# Shaping an antibody against a nuclear transport factor 2 family protein

A proline sits in a surface loop of this target, a nuclear transport factor 2 family protein from *Mucilaginibacter*. The starting antibody Fv rested a leucine and a phenylalanine against it.

Target: MNSDYYQLVRDVNNAFETDDVDFLAAHVTDDVHWQVTGSEPINGKADFIKCCSDTPFKTESLKITVTNILVDGDKAAADGIIEAETLTGKAYRQSFCDIYQFENGMVRYLSTYLDTAYDHAMLGCSDTNETN

Starting antibody: VH: QVQLQQSGAELMKPGASVKISCKATGYSIQLHLMEWVKQRPGHGLEWIGEIFPLFMAIHYNEKFKGKATFTADKSSNTAYMQLSSLTSEDSAVYYCARLQSKKNPAFQYWGQGTSVTVSS VL: DIKMTQSPSSMYASLGERVTITCKASQDIGDYVNWFQQKPGKSPKTLIYRADKLLDGVPSRFSGSGSGQDYSLTISSLEYEDMGIYYCLQGDGTPPTFGSGTKLEIK

Predicted complex (target, then binder):
Amino acid sequence: MNSDYYQLVRDVNNAFETDDVDFLAAHVTDDVHWQVTGSEPINGKADFIKCCSDTPFKTESLKITVTNILVDGDKAAADGIIEAETLTGKAYRQSFCDIYQFENGMVRYLSTYLDTAYDHAMLGCSDTNETN
Amino acid sequence: QVQLQQSGAELMKPGASVKISCKATGYSIQLHLMEWVKQRPGHGLEWIGEIFPLFMAIHYNEKFKGKATFTADKSSNTAYMQLSSLTSEDSAVYYCARLQSKKNPAFQYWGQGTSVTVSS
Amino acid sequence: DIKMTQSPSSMYASLGERVTITCKASQDIGDYVNWFQQKPGKSPKTLIYRADKLLDGVPSRFSGSGSGQDYSLTISSLEYEDMGIYYCLQGDGTPPTFGSGTKLEIK
């Protein structure tokens, strides 16, 4: 059972990366709830699929590198890096952490935490270089 | 069905600030990039920058850093651009526009434009 | 910034004539090129995206072509409603940049 959800997390991230909407539609519940930090939740399969498919990235520029996957019962955590080129030509790179809750082999809840760029200045450190 | 409705024309004095609104209907503003474009007669079109509210991502053209400030209000589905320290060179028509998607990366939906006139 | 050199700046053409407008980019921009039409007092209207793809609802007489640094918009048979100003836009580099426009008038 844990190995099944481990693979499901990998497959879900691959489906995001490759815009495999049929896979996503088959592996999220009809009432899926997706919360991204700082944004209003996305409720329901139709809106979930639209958000995953209508990303602000150029075709074939999206790369998701999953670093860690931890599975405990019907929950999982995954972290990694999203890299892409935006539709206006800006390089985009962001660290993420996803918390999944599954029902019957499908994603019921997804909480996505994006890196908010906390650095040395936020922690009181003074030697942070200017970012490019 | 998708529609971008901008606020009305503004007559402004030098040194003032103005805030232009762009209200979206037919989609959620947090799911798409919103672009801002400046048009002056004889100077063509200039990209001011963009906001993607879902990821809190804002990018300005270097030319407009310090001039333009983007915000969004999710509850009213409205994007805003504030222009500060107005001069006559800021007199222009300003557009909001939505990028479509990665499969269709077009400025497909444009607001009707907001004319800003800064007195000399 | 990537410069989009658009030509001609203005032109006159007859009804039914084939019209071609060009943009040259200062570097390779792939297929991230849009073409817009703007009529007097109106907001821009997108015609072509990704260099050669026609937006839904745009007449089939419009077409785009090009790759690398050289791009063109073609109207196969000019109609009265096609008068206006045409712009190209590159979205490959930051900032996105527009061509200076081509004013199309019917003689």

None of these antibodies was made or assayed; every structure and outcome is a computed prediction. Antibody residues carry VH or VL, residues without a prefix are the target's, and numbering is sequential along each chain. Each variant was built on, and compared with, the best design so far.

## 1. VL Gly91→Leu + VL Thr94→Ser

In CDR-L3, the VL Gly91 backbone hydrogen-bonded to Lys58, and VL Thr94 to the backbone of Thr88, Gly89 and Lys90. The pair brought a large predicted gain and was kept. Leucine preserved the Lys58 bond, while serine bonded backbone to backbone with Thr88 and lay against Lys90. The loops may have fitted more closely, though neither mutation can be credited alone.

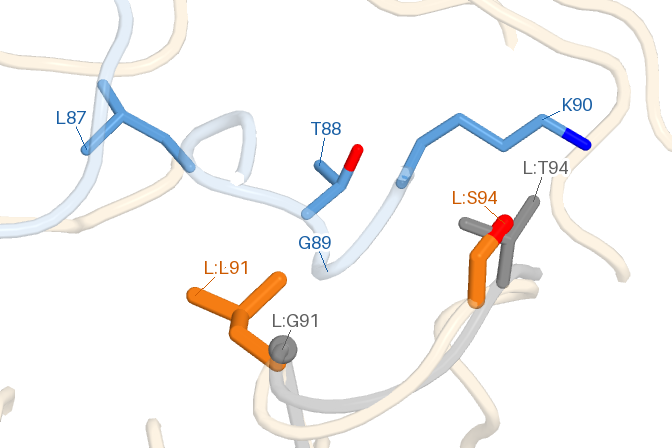
VL Gly91→Leu + VL Thr94→Ser near Leu87 through Lys90, with old side chains gray, new ones orange and target residues blue. Dashes in these pictures mark polar contacts in a single prediction; the text follows the consensus of the predictions, so the two can differ.

## 2. VL Gly93→Lys

VL Gly93 only grazed Thr88 and Gly89. Lysine was predicted to be helpful and carried forward. It made no firmer contact, but VL Leu91 traded its Lys58 bond for packing against Thr88, suggesting an indirect effect on loop shape.

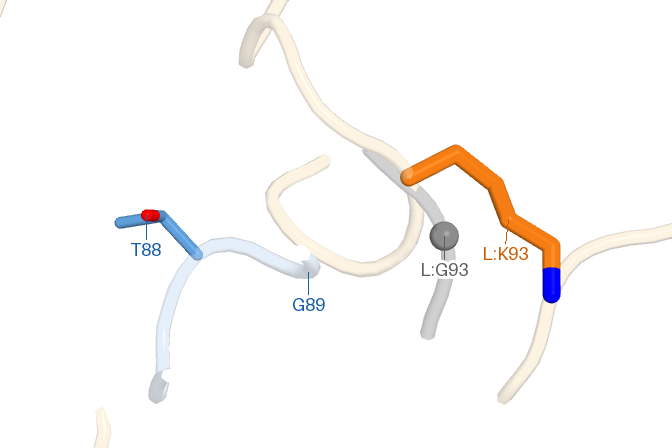
VL Gly93→Lys beside Thr88 and Gly89.

## 3. VH Gln30→Asn + VH Ser101→Leu

VH Gln30 in CDR-H1 lay against Glu40 and hydrogen-bonded to its backbone; VH Ser101 in CDR-H3 brushed Asp54 and Leu87. The predicted loss was large. Asparagine touched Ser39, perhaps too short for the old bond. Leucine added little, and neighboring VH Lys102 lost its links to Asp19 and Ser53, although VH Lys103 picked up Asp19.

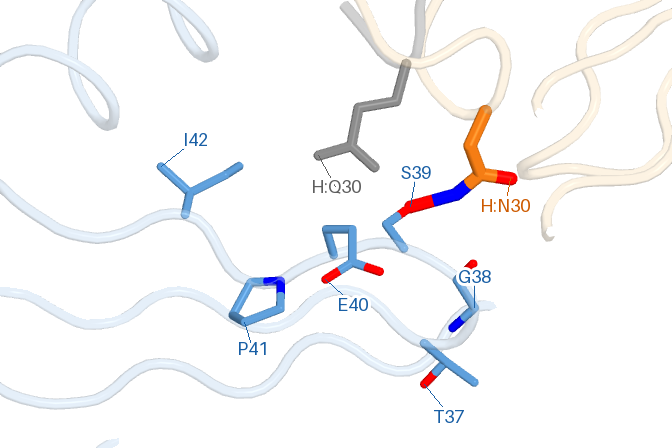
VH Gln30→Asn near Ser39 and Glu40.

## 4. VH Ser101→Arg

This time the serine skimming Asp54 and Leu87 changed alone. Arginine was predicted to be very harmful. It scarcely reached Leu87, and VL Asp92 lost its salt bridge to Lys58. A bulky, charged residue here may disturb the surrounding loops.

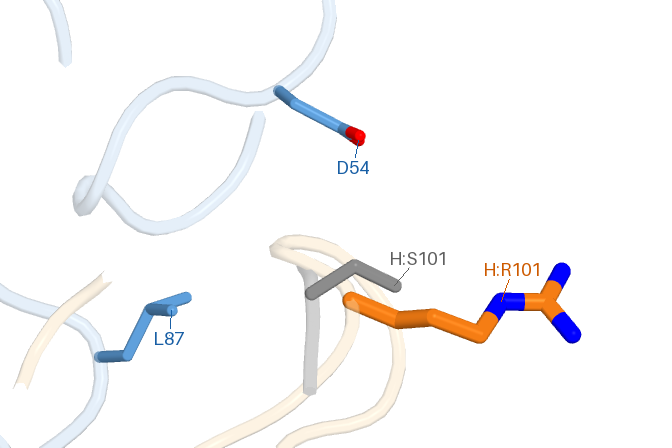
VH Ser101→Arg with Asp54 and Leu87.

## 5. VH Leu31→Ile + VH Glu50→Gln

VH Leu31 touched Cys51, while VH Glu50 in CDR-H2 packed against and hydrogen-bonded to Thr88. A predicted loss followed. Isoleucine reached Lys50 as well as Cys51, and glutamine kept the bond but not the packing. Looser contact with Thr88, or the vanished salt bridge between VH Lys102 and Asp19, could be responsible.

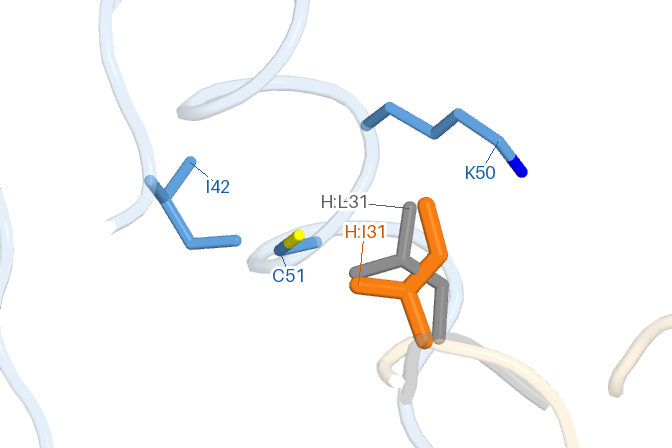
VH Leu31→Ile among Ile42, Lys50 and Cys51.

## 6. VH Phe52→Ala + VL Ser94→Gln

VH Phe52 in CDR-H2 rested on Pro56, and VL Ser94 ran alongside Thr88 through Lys90. Together the mutations were predicted to be harmful. Glutamine hydrogen-bonded to Thr88, but alanine left Pro56, and CDR-H2 lost its backbone bonds to Ser39. Aromatic rings stack well on proline, so removing this one plausibly contributed.

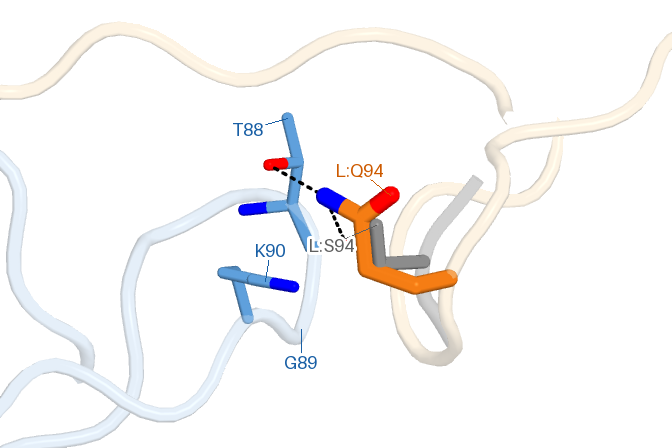
VL Ser94→Gln beside Thr88, Gly89 and Lys90.

## 7. VH Glu50→Gln + VH Leu54→Arg

VH Glu50 held Thr88, while VH Leu54, also in CDR-H2, nestled against Val36 and Ile42. The result was a large predicted loss. The antibody could not be placed reliably, leaving new contacts unknown. Pushing a charge into that hydrophobic patch is one possible cause.

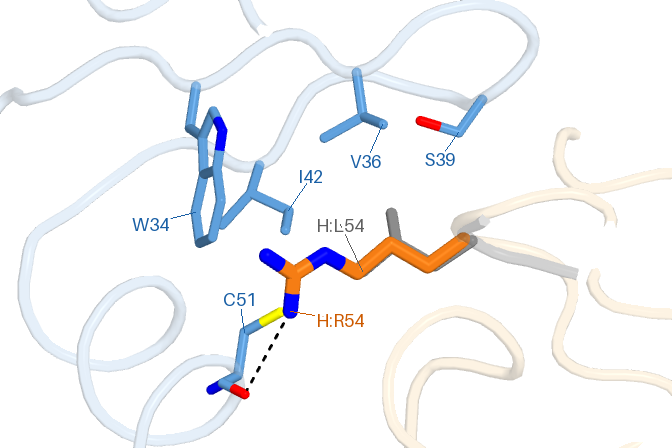
VH Leu54→Arg near Trp34, Val36 and Ile42.

## 8. VH His59→Lys + VH Leu99→Tyr

VH His59 in CDR-H2 leaned on Lys90, and VH Leu99 in CDR-H3 on Leu87. This pair was predicted to be strongly harmful. No trustworthy arrangement emerged, so repulsion between the lysines and crowding by tyrosine remain guesses.

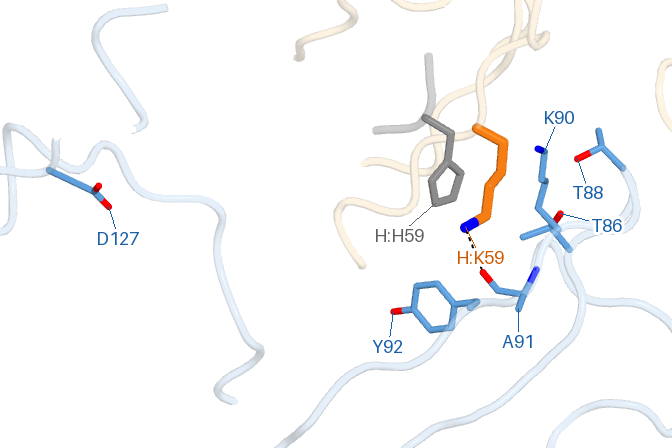
VH His59→Lys near Thr88, Lys90 and Tyr92.

## 9. VH Leu33→Trp + VL Tyr32→His

VH Leu33 in CDR-H1 touched Pro56 and Leu87; VL Tyr32 in CDR-L1 touched Lys58. A predicted gain made this the best design so far. Histidine retained the Lys58 contact. Tryptophan spanned Pro56, Thr86 and Leu87 and hydrogen-bonded to the Pro56 backbone. Its broad ring and NH donor probably suit this spot, though it was not introduced alone.

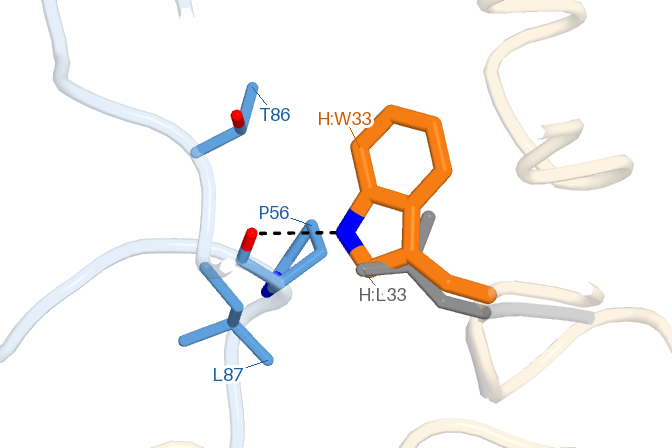
VH Leu33→Trp with Pro56, Thr86 and Leu87.

## 10. VH Gln30→Asn + VH Ser101→Arg

VH Gln30 still bonded to Glu40, and VH Ser101 sat at the fringe of Asp54 and Leu87. Replacing both produced a large predicted loss. Neither newcomer made more than glancing contact, and VH Phe55 slipped off Pro56. The missing Glu40 bond may have mattered, although arginine had already fared badly by itself.

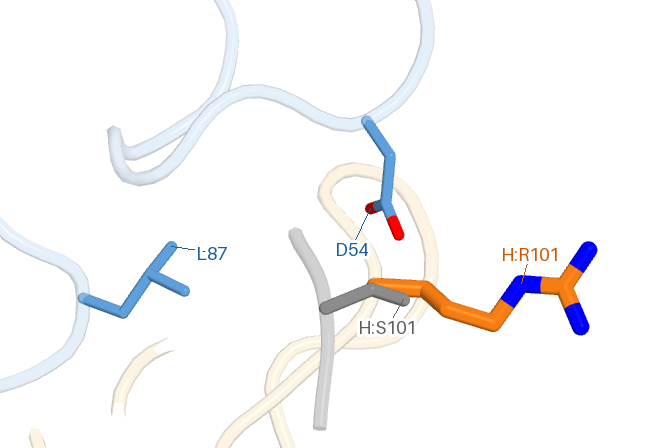
VH Ser101→Arg near Asp54 and Leu87.

## 11. VH Gln100→Val

VH Gln100 in CDR-H3 had no stable contact with the target. Valine was predicted to be harmful. It made none either, while VL His32 lost touch with Lys58. The contacts offer no direct explanation.

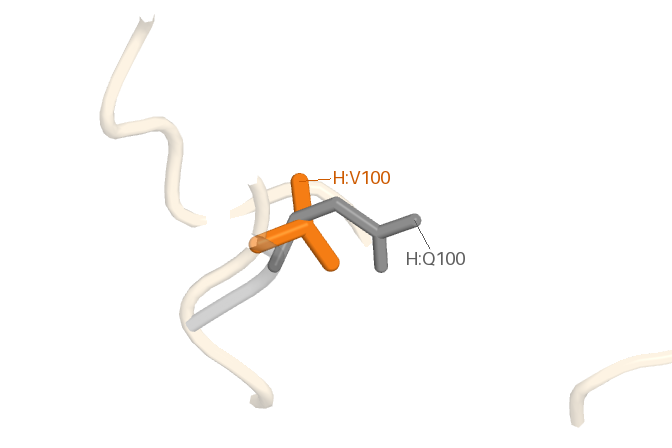
VH Gln100→Val, with no target residue close enough to show.

## 12. VH Trp33→Phe + VL Asp92→Leu

VH Trp33 bonded to the Pro56 backbone, and VL Asp92 in CDR-L3 formed a salt bridge with Lys58. The variant came out as a predicted loss. Phenylalanine still touched Pro56 and Thr86 but gave up Leu87 and the hydrogen bond; leucine kept only the backbone bond to Lys58. Either missing polar interaction could account for the decline.

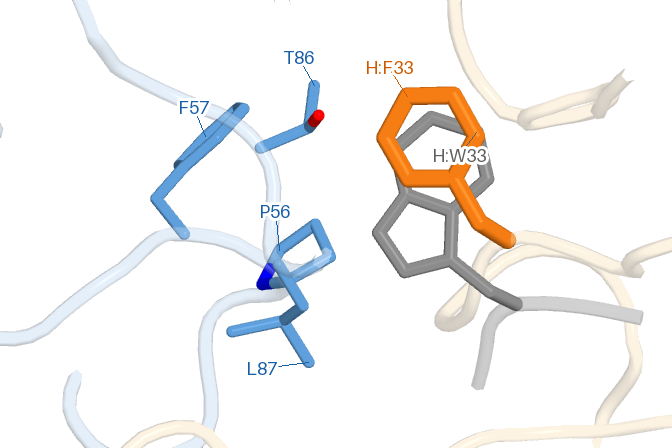
VH Trp33→Phe with Pro56, Phe57, Thr86 and Leu87.

## 13. VH Phe52→Val

Here the VH Phe52 ring against Pro56 was replaced on its own. The mutation was predicted to be harmful. Valine hardly reached the proline, the antibody shifted, and VH Leu54 lost its backbone bond to Ser39. The ring apparently helps seat CDR-H2.

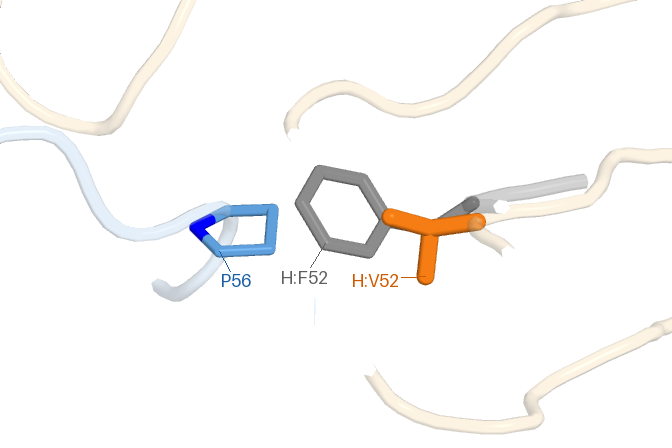
VH Phe52→Val beside Pro56.

## 14. VH Pro53→Ser + VH Leu54→Phe

Both CDR-H2 residues bonded to Ser39 through their backbones, and VH Leu54 also touched Val36 and Ile42. The pair was predicted to be helpful and was adopted. Those contacts survived, and phenylalanine added packing against Trp34 and Ser39. It likely covered the hydrophobic patch more fully, while serine may have let the loop adjust.

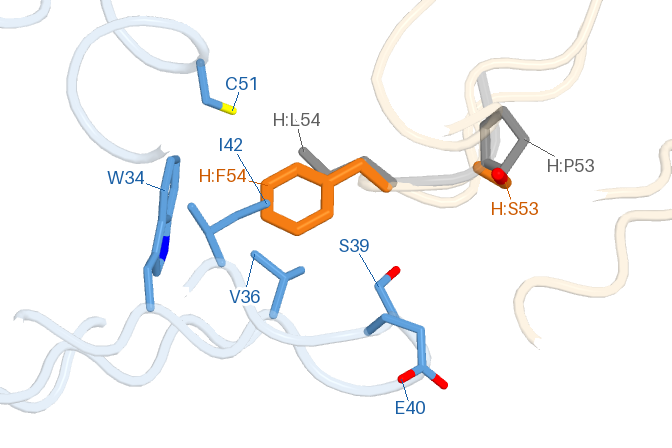
VH Pro53→Ser + VH Leu54→Phe near Trp34, Val36, Ser39 and Ile42.

## 15. VH Phe52→Tyr + VL Gly30→Ser

VH Phe52 lay on Pro56, whereas VL Gly30 in CDR-L1 had no lasting target contact. The mutations were predicted to be harmless but brought no gain, so were not kept. Tyrosine stayed against Pro56 and serine found no partner, consistent with either aromatic ring serving here.

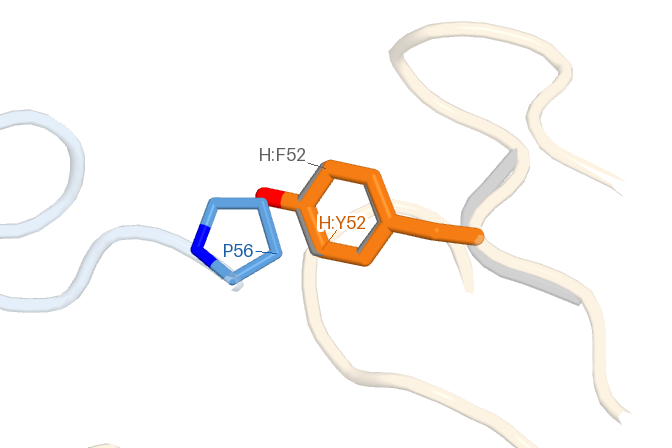
VH Phe52→Tyr beside Pro56.

## 16. VH Gln30→Lys + VH Leu31→Phe

VH Gln30 held Glu40, and VH Leu31 by now rested against Ile42. A large predicted loss resulted. Phenylalanine spread across Ile42, Asp47, Lys50 and Cys51, but lysine abandoned Glu40, VH Ser53 released Ser39, and VH Lys102 swapped its bonds with Ser53 and Asp54 for Thr59. Extra packing seemingly could not repay the disrupted hydrogen bonds.

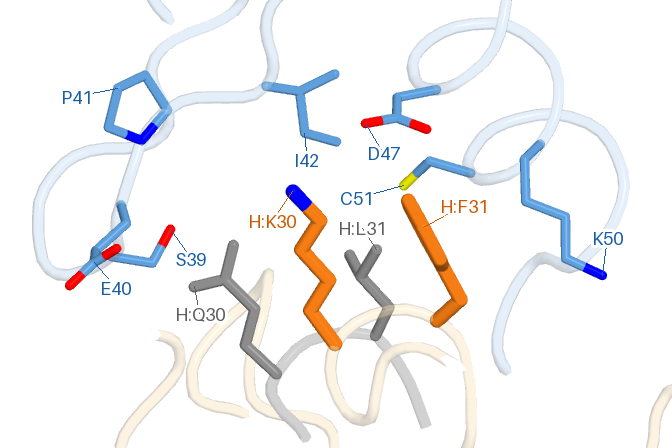
VH Gln30→Lys + VH Leu31→Phe near Glu40, Ile42, Asp47, Lys50 and Cys51.

## What the predictions favor

Variant 14 was the best overall, a large predicted gain over the start with a confidently modelled interface. It carried VH Leu33→Trp + VH Pro53→Ser + VH Leu54→Phe + VL Tyr32→His + VL Gly91→Leu + VL Gly93→Lys + VL Thr94→Ser.

Final antibody: VH: QVQLQQSGAELMKPGASVKISCKATGYSIQLHWMEWVKQRPGHGLEWIGEIFSFFMAIHYNEKFKGKATFTADKSSNTAYMQLSSLTSEDSAVYYCARLQSKKNPAFQYWGQGTSVTVSS VL: DIKMTQSPSSMYASLGERVTITCKASQDIGDHVNWFQQKPGKSPKTLIYRADKLLDGVPSRFSGSGSGQDYSLTISSLEYEDMGIYYCLQLDKSPPTFGSGTKLEIK

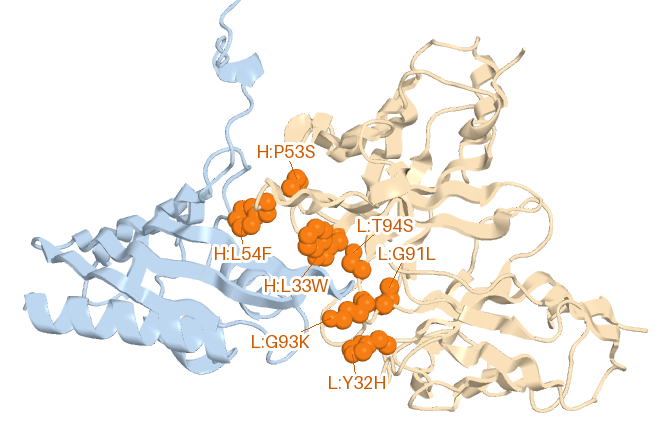
The final complex, with the target pale blue, the antibody pale orange and mutated side chains as orange spheres.

The predictions favor an aromatic core: VH Trp33 across Pro56, Thr86 and Leu87, phenylalanine or tyrosine at VH 52 against Pro56, and VH Phe54 on Trp34, Val36 and Ile42. Around it, they favor well-matched polar partners: VH Gln30 for the Glu40 backbone, VH Glu50 for Thr88, VH Lys102 for Asp19 and VL Asp92 for Lys58. In CDR-L3, they prefer VL Leu91 and VL Lys93, with a small VL Ser94 alongside Thr88 through Lys90. Many of these preferences rest on paired mutations, and that for VH Lys102 on contacts alone.

They argue against shrinking VH 52, enlarging VH Ser101 or putting valine at VH 100. Less certainly, they also discourage replacing VH Gln30, placing a positive charge at VH 54, and combining lysine at VH 59 with tyrosine at VH 99.